Redesigning a minibinder against a quinoa F-box protein

The binder covered a mostly helical surface, rich in aromatic and aliphatic side chains, on the putative F-box protein At1g67623 from Chenopodium quinoa. All structures and outcomes described here were computed, and none was confirmed by experiment.

Target sequence: MEVEVKRRKFTTCMVDILPSEVLATILSFVAKSSPADLFRCKLSCKRLRRIAEEKGVLQQIHLRWIKARISWPHRQAAEKFFMKCVENEHPEALLEFGFRQYFNTLVVDEGLTMLERATELQNSVAAYVVSLIYIYTGEEERGVKLLENTINSIGSAGIV

Starting minibinder, 88 residues: MSLKNLTPEERKEIIEKLDKLEKKFGKKDFPNYFKFGKKLLKKNPNGLIYDAFKFLLLYIYLYYSLYLGEPSEKAKKIIKEIEEELFK

The binder's second helix laid Tyr33, Phe36 and Leu40 across target Phe99, Phe103, Leu132, Ile133, Ile135 and Tyr136. Its third helix shared part of this patch and extended to target Val125, Tyr128 and Val129. Each variant was made from the best design so far, called the incumbent, and compared with it. All substitutions were in the binder.

1. Lys43His/Phe53Met/Tyr59Lys altered both contacting helices. Binder Lys43 had hydrogen-bonded to the backbone of target Tyr136, Phe53 had grazed target Leu132, and Tyr59 had rested on target Val125. The variant was predicted to weaken binding greatly, and the starting design remained the incumbent. No reliable bound arrangement emerged. Placing a charge against a valine may have been costly, but the three effects could not be separated.

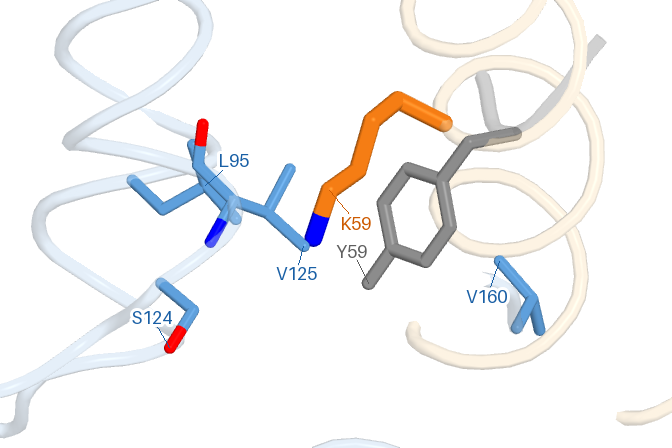
Tyr59Lys is overlaid on the incumbent's pose, with the old side chain in gray, the new one in orange, and target Leu95, Ser124, Val125 and Val160 in blue. Dashes in these pictures mark polar contacts in a single prediction; the description keeps to bonds found in a majority of the models.

2. Leu40Ile/Lys43Phe/Tyr59Phe changed binder Lys43 and Tyr59 again, along with Leu40, which had nestled among target Leu132, Ile135 and Tyr136. Predicted binding weakened sharply, and the binder could not be placed with confidence. Even the conservative changes might have mattered, since isoleucine branches closer to the backbone than leucine and phenylalanine lacks tyrosine's hydroxyl.

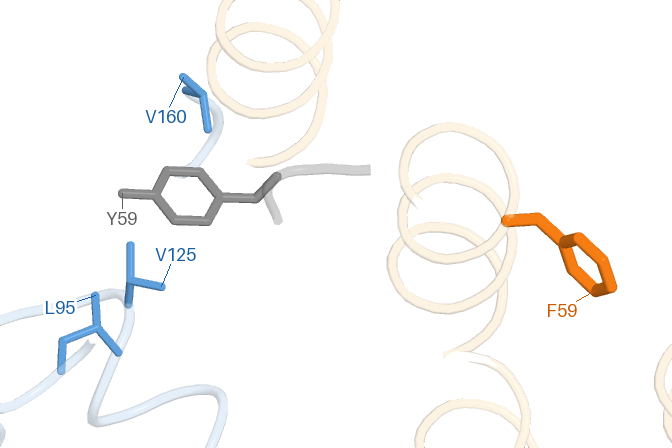
Tyr59Phe is overlaid on the incumbent's pose beside target Leu95, Val125 and Val160.

3. Asp29Tyr replaced a binder loop residue that had only brushed target Asn104. This single substitution was predicted to weaken binding severely and left no dependable model of the complex. So faint a contact did not explain the loss; the aspartate may instead have helped shape the loop leading into the second helix.

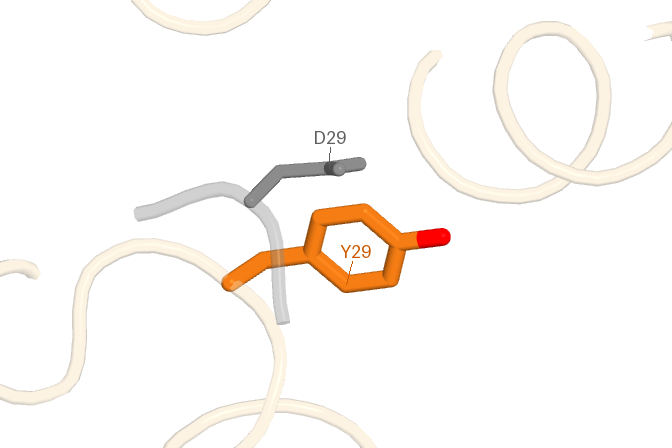
Asp29Tyr is shown with no target residue near enough to be drawn.

4. Leu68His lay in the loop after the binder's third helix, where the leucine had made no lasting contact with the target. The variant was predicted to weaken binding. Histidine found no steady partner either, so the contacts left the result unexplained.

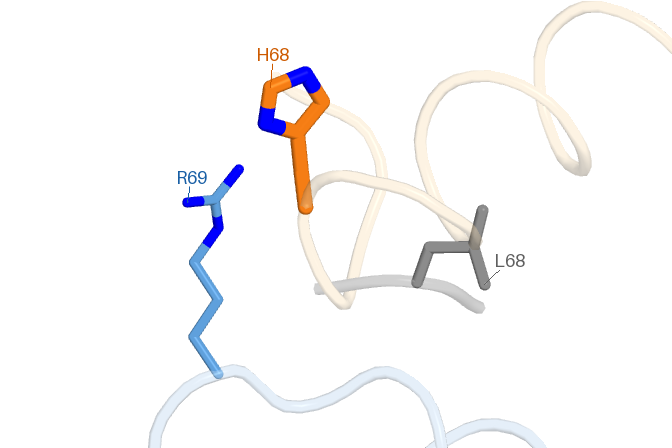
Leu68His is shown near target Arg69, with the incumbent overlaid on the variant's pose.

5. Lys39Tyr/Leu40Tyr/Leu56Gln replaced binder Lys39 and Leu40, both of which had leaned on target Tyr136, and Leu56, which had met target Val129 from the third helix. A large weakening of binding was predicted, with no trustworthy placement of the binder. The tyrosines may have crowded the interface, or glutamine's polar amide may have suited the hydrophobic surface poorly.

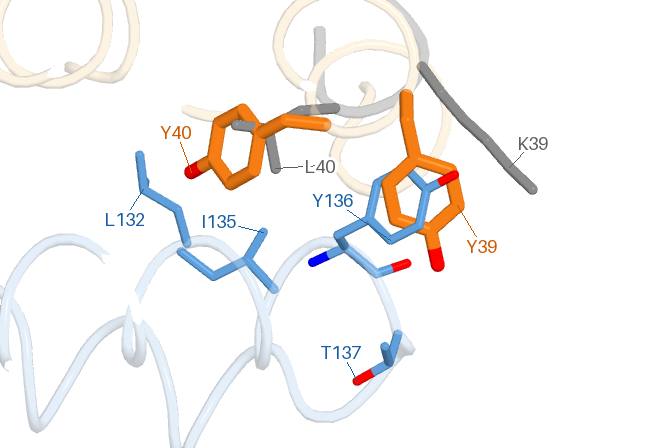
Leu40Tyr and Lys39Tyr are overlaid on the incumbent's pose with target Leu132, Ile135, Tyr136 and Thr137.

6. Ile49Trp/Ala52Val/Tyr63Leu ran along the binder's third helix, where Ile49 had touched target Ile135, Ala52 had sat against target Tyr128, and Tyr63 had just reached target Glu96. Binding was predicted to weaken greatly. The new contacts could not be established, but the extra bulk at positions 49 and 52 plausibly kept the helix from lying close to the target.

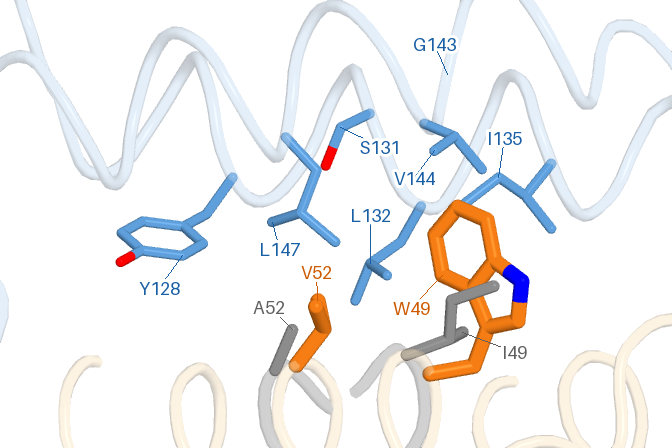
Ile49Trp and Ala52Val are overlaid on the incumbent's pose among target Tyr128, Ser131, Leu132, Ile135, Gly143, Val144 and Leu147.

7. Ile60Lys exchanged a third-helix residue that had lain against target Phe99. It was predicted to strengthen binding, and the variant became the incumbent. Lysine kept the contact, presumably through the hydrocarbon portion of its side chain, while binder Pro31 settled against target Asn104. The local contacts offered no clear reason for the gain.

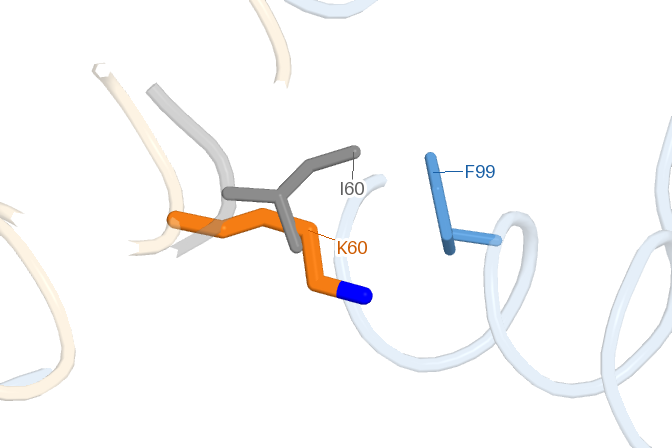
Ile60Lys is shown beside target Phe99.

8. Asp29Ser returned to the binder's loop aspartate, which had no persistent target contact in the new incumbent. The substitution was predicted to weaken binding greatly. Serine likewise made no steady contact. Since both a large and a small uncharged replacement had fared badly, the carboxylate may have mattered indirectly, through its charge or its influence on the loop.

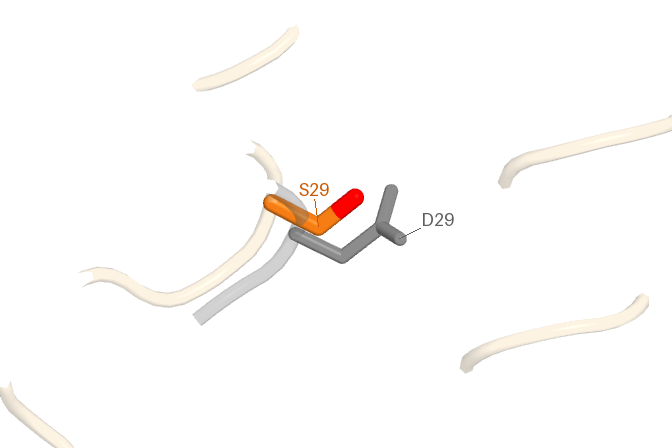
Asp29Ser is shown without target residues, none being close enough to draw.

9. Lys43Arg/Asp51Lys/Phe55Pro replaced binder Lys43, still bonded to the backbone of target Tyr136, Asp51, which had no regular partner, and Phe55, which lay against target Tyr128. Predicted binding fell steeply, and no credible complex was obtained. Proline was the likeliest cause, because it both removed an aromatic contact and put a residue lacking a backbone NH inside the third helix, although it was not tested alone.

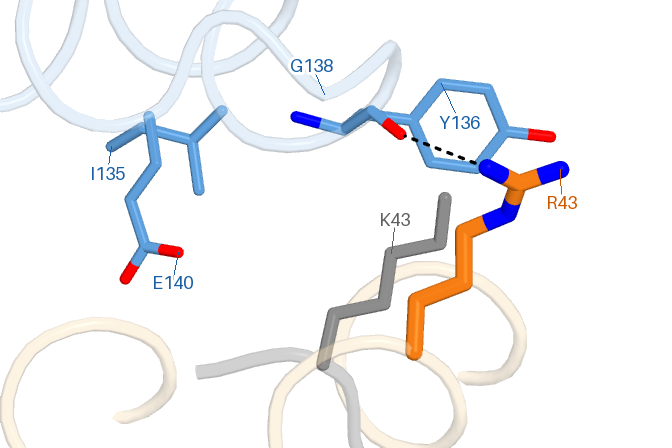
Lys43Arg is shown with target Ile135, Tyr136, Gly138 and Glu140.

10. Asn46Lys/Asp51Lys added positive charge to the binder's third helix and the loop before it, at sites with no stable target contact. The pair was predicted to weaken binding. Lys46 only grazed target Val144 and Lys51 target Val160, though binder Asn44 gained a hydrogen bond to target Glu140. The valines offered no complementary charge, which may partly account for the result.

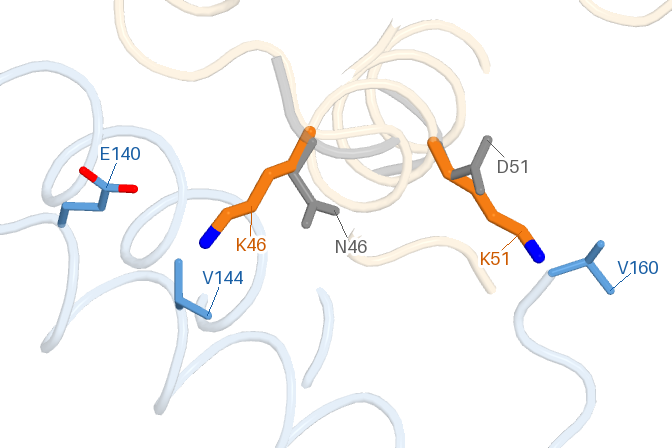
Asp51Lys and Asn46Lys are shown with target Glu140, Val144 and Val160.

11. Asn32Ile/Tyr59Trp changed a binder loop asparagine that had hydrogen-bonded to the backbone of target Phe103, and the tyrosine that now rested on target Leu95 and Val125. Much weaker binding was predicted, and the binder's position became uncertain. Isoleucine cannot form a side-chain hydrogen bond, and tryptophan may have been too large for its site; either could have been responsible.

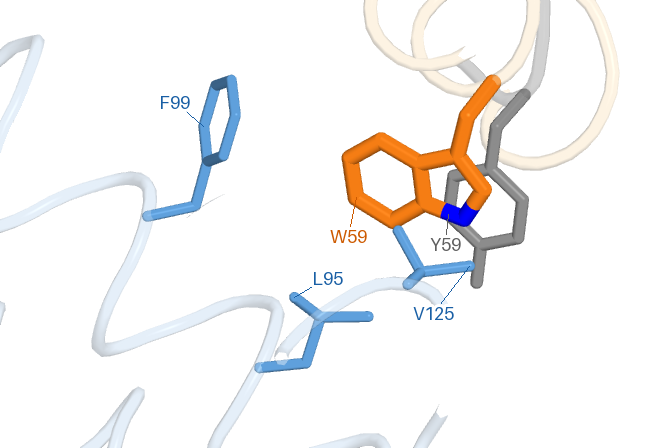
Tyr59Trp is shown with target Leu95, Phe99 and Val125.

12. Leu62Ala/Tyr63Asn/Leu66Ser put smaller side chains at the end of the binder's third helix and in the following loop, where none of the three had engaged the target consistently. The variant was predicted to strengthen binding and became the incumbent. Asn63 hydrogen-bonded to target Arg64, which Ala62 also brushed, while Ser66 stayed free. Binder Lys60 gained a salt bridge to target Glu96, and binder Lys43 lost its bond to the target backbone. Together, the smaller residues may have let this end approach the polar edge of the site.

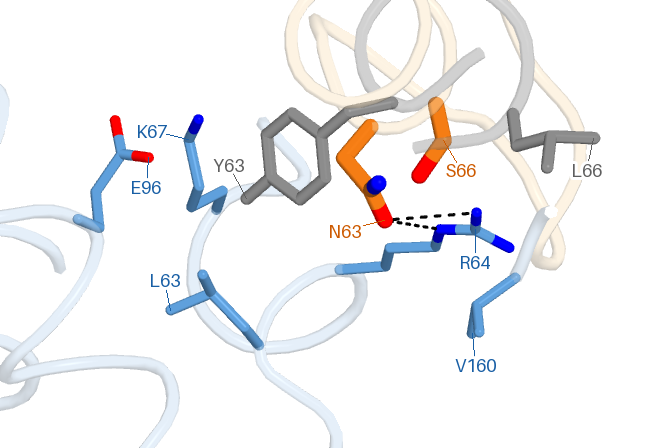
Tyr63Asn and Leu66Ser are shown with target Leu63, Arg64, Lys67, Glu96 and Val160.

13. Leu3Phe/Lys60Ile changed binder Leu3, which had no steady contact, and restored isoleucine in place of the lysine that touched target Glu96 and Phe99. Predicted binding was essentially unchanged, so the incumbent stayed. Phe3 found no partner, and Ile60 kept only the contact with target Phe99. Binder Tyr64 now lay against target Glu96 and Phe99, and binder Asn44 bonded to target Glu140, perhaps offsetting the lost salt bridge.

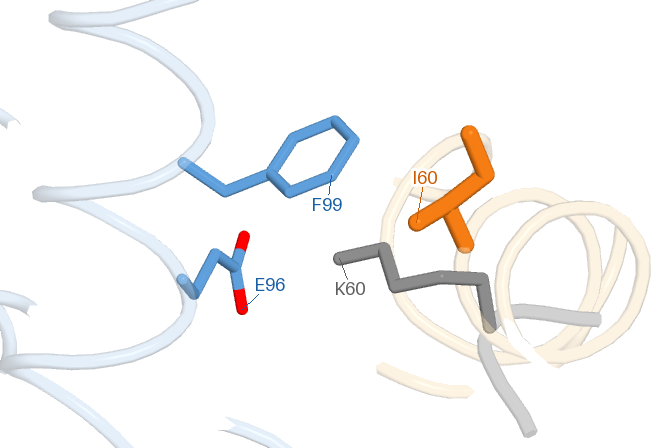
Lys60Ile is shown with target Glu96 and Phe99.

14. Ala52Met/Leu56Trp/Gly69Gln enlarged three binder residues. Ala52 and Leu56 had both touched target Tyr128 and Leu132, Leu56 had also met target Val129, and the Gly69 backbone had hydrogen-bonded to target Arg64. The variant was predicted to weaken binding greatly. The binder shifted: Met52 and Trp56 kept target Tyr128 but left Leu132, Trp56 reached target Phe99, and Gln69 merely skimmed target Arg75. Although binder Leu68 found target Ala78 and Phe82, binder Asn32 and Tyr33 lost their hold around target Phe99 and Phe103. Bulk at the center had probably levered the binder out of position.

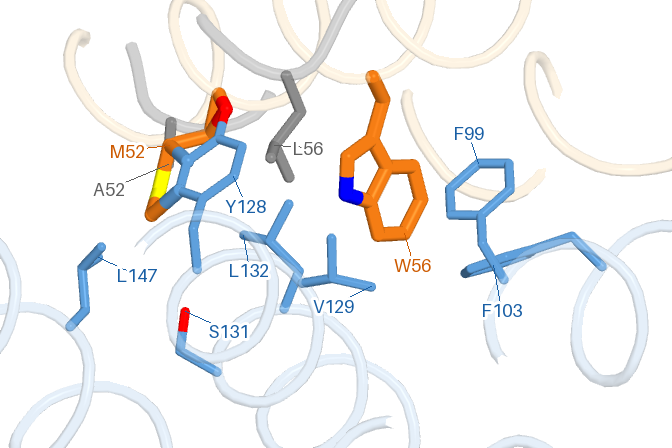
Leu56Trp and Ala52Met are shown among target Phe99, Phe103, Tyr128, Val129, Ser131, Leu132 and Leu147.

15. Lys39Glu/Leu68Asn reversed the charge of a binder residue lying against target Tyr136 and replaced a loop leucine that lacked a steady partner. Binding was predicted to strengthen, and both substitutions were carried forward. Glu39 hydrogen-bonded to target Tyr136, and Asn68 lightly touched target Ala68 and Ile70. Binder Ser66 and Tyr67 formed main-chain hydrogen bonds with target Arg69, against which Tyr67 also rested. The gain may have come from offering the target tyrosine a good acceptor, from the backbone pairing, or from both.

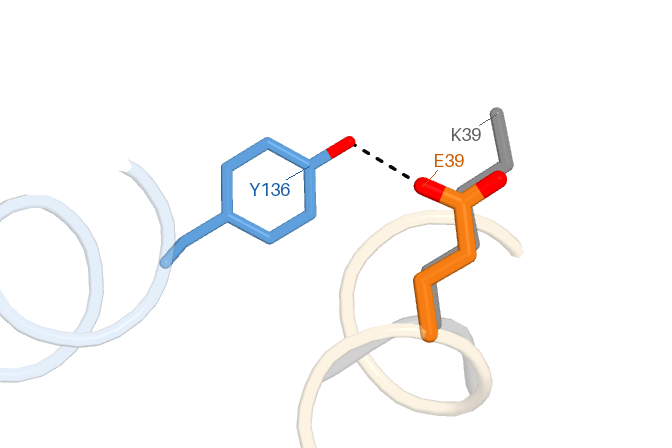
Lys39Glu is shown beside target Tyr136.

16. Pro31His/Leu40Ile/Phe53Leu replaced the binder's loop proline on target Asn104, its leucine among target Leu132, Ile135 and Tyr136, and the phenylalanine grazing target Leu132. The combination was predicted to weaken binding. Ile40 kept the same partners and Leu53 met target Leu132 more fully, but His31 made no lasting contact and binder Tyr67 no longer rested on target Arg69. These losses, or the loss of proline's rigidity, may have outweighed new contacts made by binder Asp29, Asn32 and Ile49.

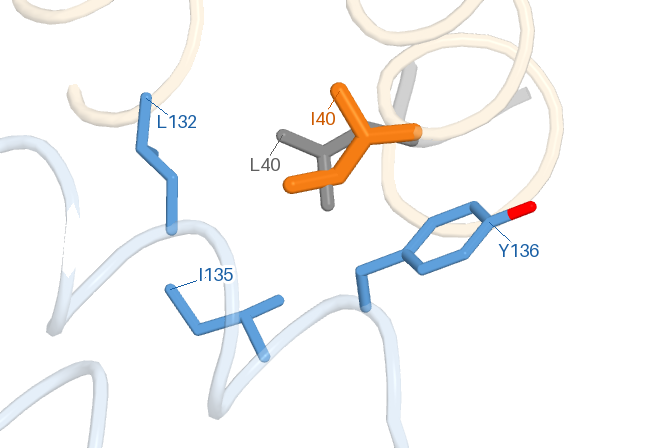
Leu40Ile is shown with target Leu132, Ile135 and Tyr136.

17. Glu39Phe/Leu48Tyr/Ile49Leu changed binder Glu39, bonded to target Tyr136, Leu48, seated on target Leu147 and Ile151, and Ile49, next to target Ile135. A large drop in binding strength was predicted. All three kept their partners and Leu49 added target Leu132, but Phe39 offered packing without a hydrogen bond. Binder Pro31 also lost target Asn104, and binder Asn44 lost target Ile135. The missing bond may have contributed, though the contacts did not fully explain so large an effect.

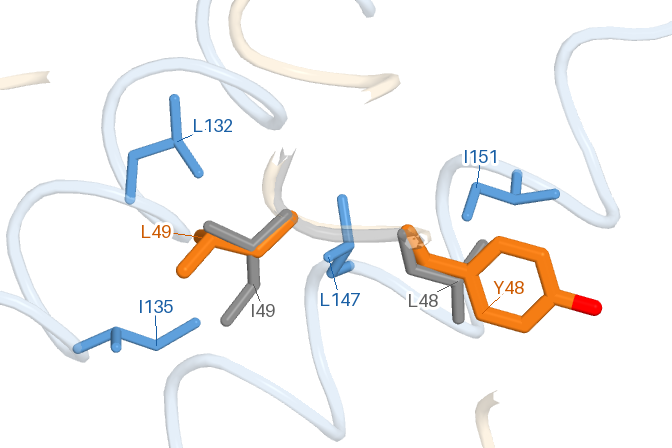
Leu48Tyr and Ile49Leu are shown with target Leu132, Ile135, Leu147 and Ile151.

The best design was variant 15, which carried Lys39Glu/Ile60Lys/Leu62Ala/Tyr63Asn/Leu66Ser/Leu68Asn. It was predicted to bind far more strongly than the starting design, with a confidently modelled interface.

Final sequence: MSLKNLTPEERKEIIEKLDKLEKKFGKKDFPNYFKFGKELLKKNPNGLIYDAFKFLLLYKYANYSSYNGEPSEKAKKIIKEIEEELFK

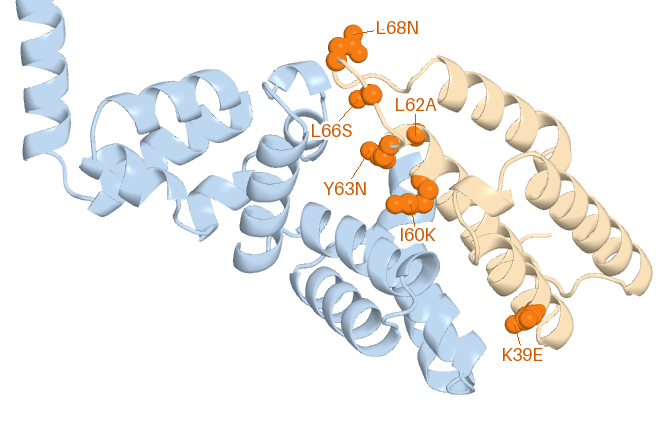
The whole final complex is shown with the target in pale blue, the binder in pale orange, and side chains that differ from the start as orange spheres.

The predictions favored a closely fitted hydrophobic center. In the best design, the binder's aromatic Tyr33, Phe36, Phe55 and Tyr59, its aliphatic Leu40, Leu48, Ile49 and Leu56, and its small Ala52 covered target Leu95, Phe99 and Phe103, the helix face from Val125 to Tyr136, and Leu147 and Ile151. None of these binder residues was varied alone, so their individual roles remained inferences.

Around that center, the predictions favored polar contacts: binder Asn32 with the backbone of target Phe103, Glu39 with target Tyr136, and Asn44 with target Glu140. Binder Lys60 paired with target Glu96, although a variant with isoleucine there did about as well. Small or polar residues at binder positions 62, 63, 66 and 68 accompanied hydrogen bonds from the binder backbone to target Arg64, Lys67, Arg69 and Ile70.

The predictions disfavored replacing binder Asp29, despite its scant contact with the target. They also went against combinations that enlarged binder Ala52 or Leu56, replaced Pro31, Asn32, Leu40, Lys43, Ile49 or Tyr59, added lysine at positions 46 and 51, or put proline in the third helix.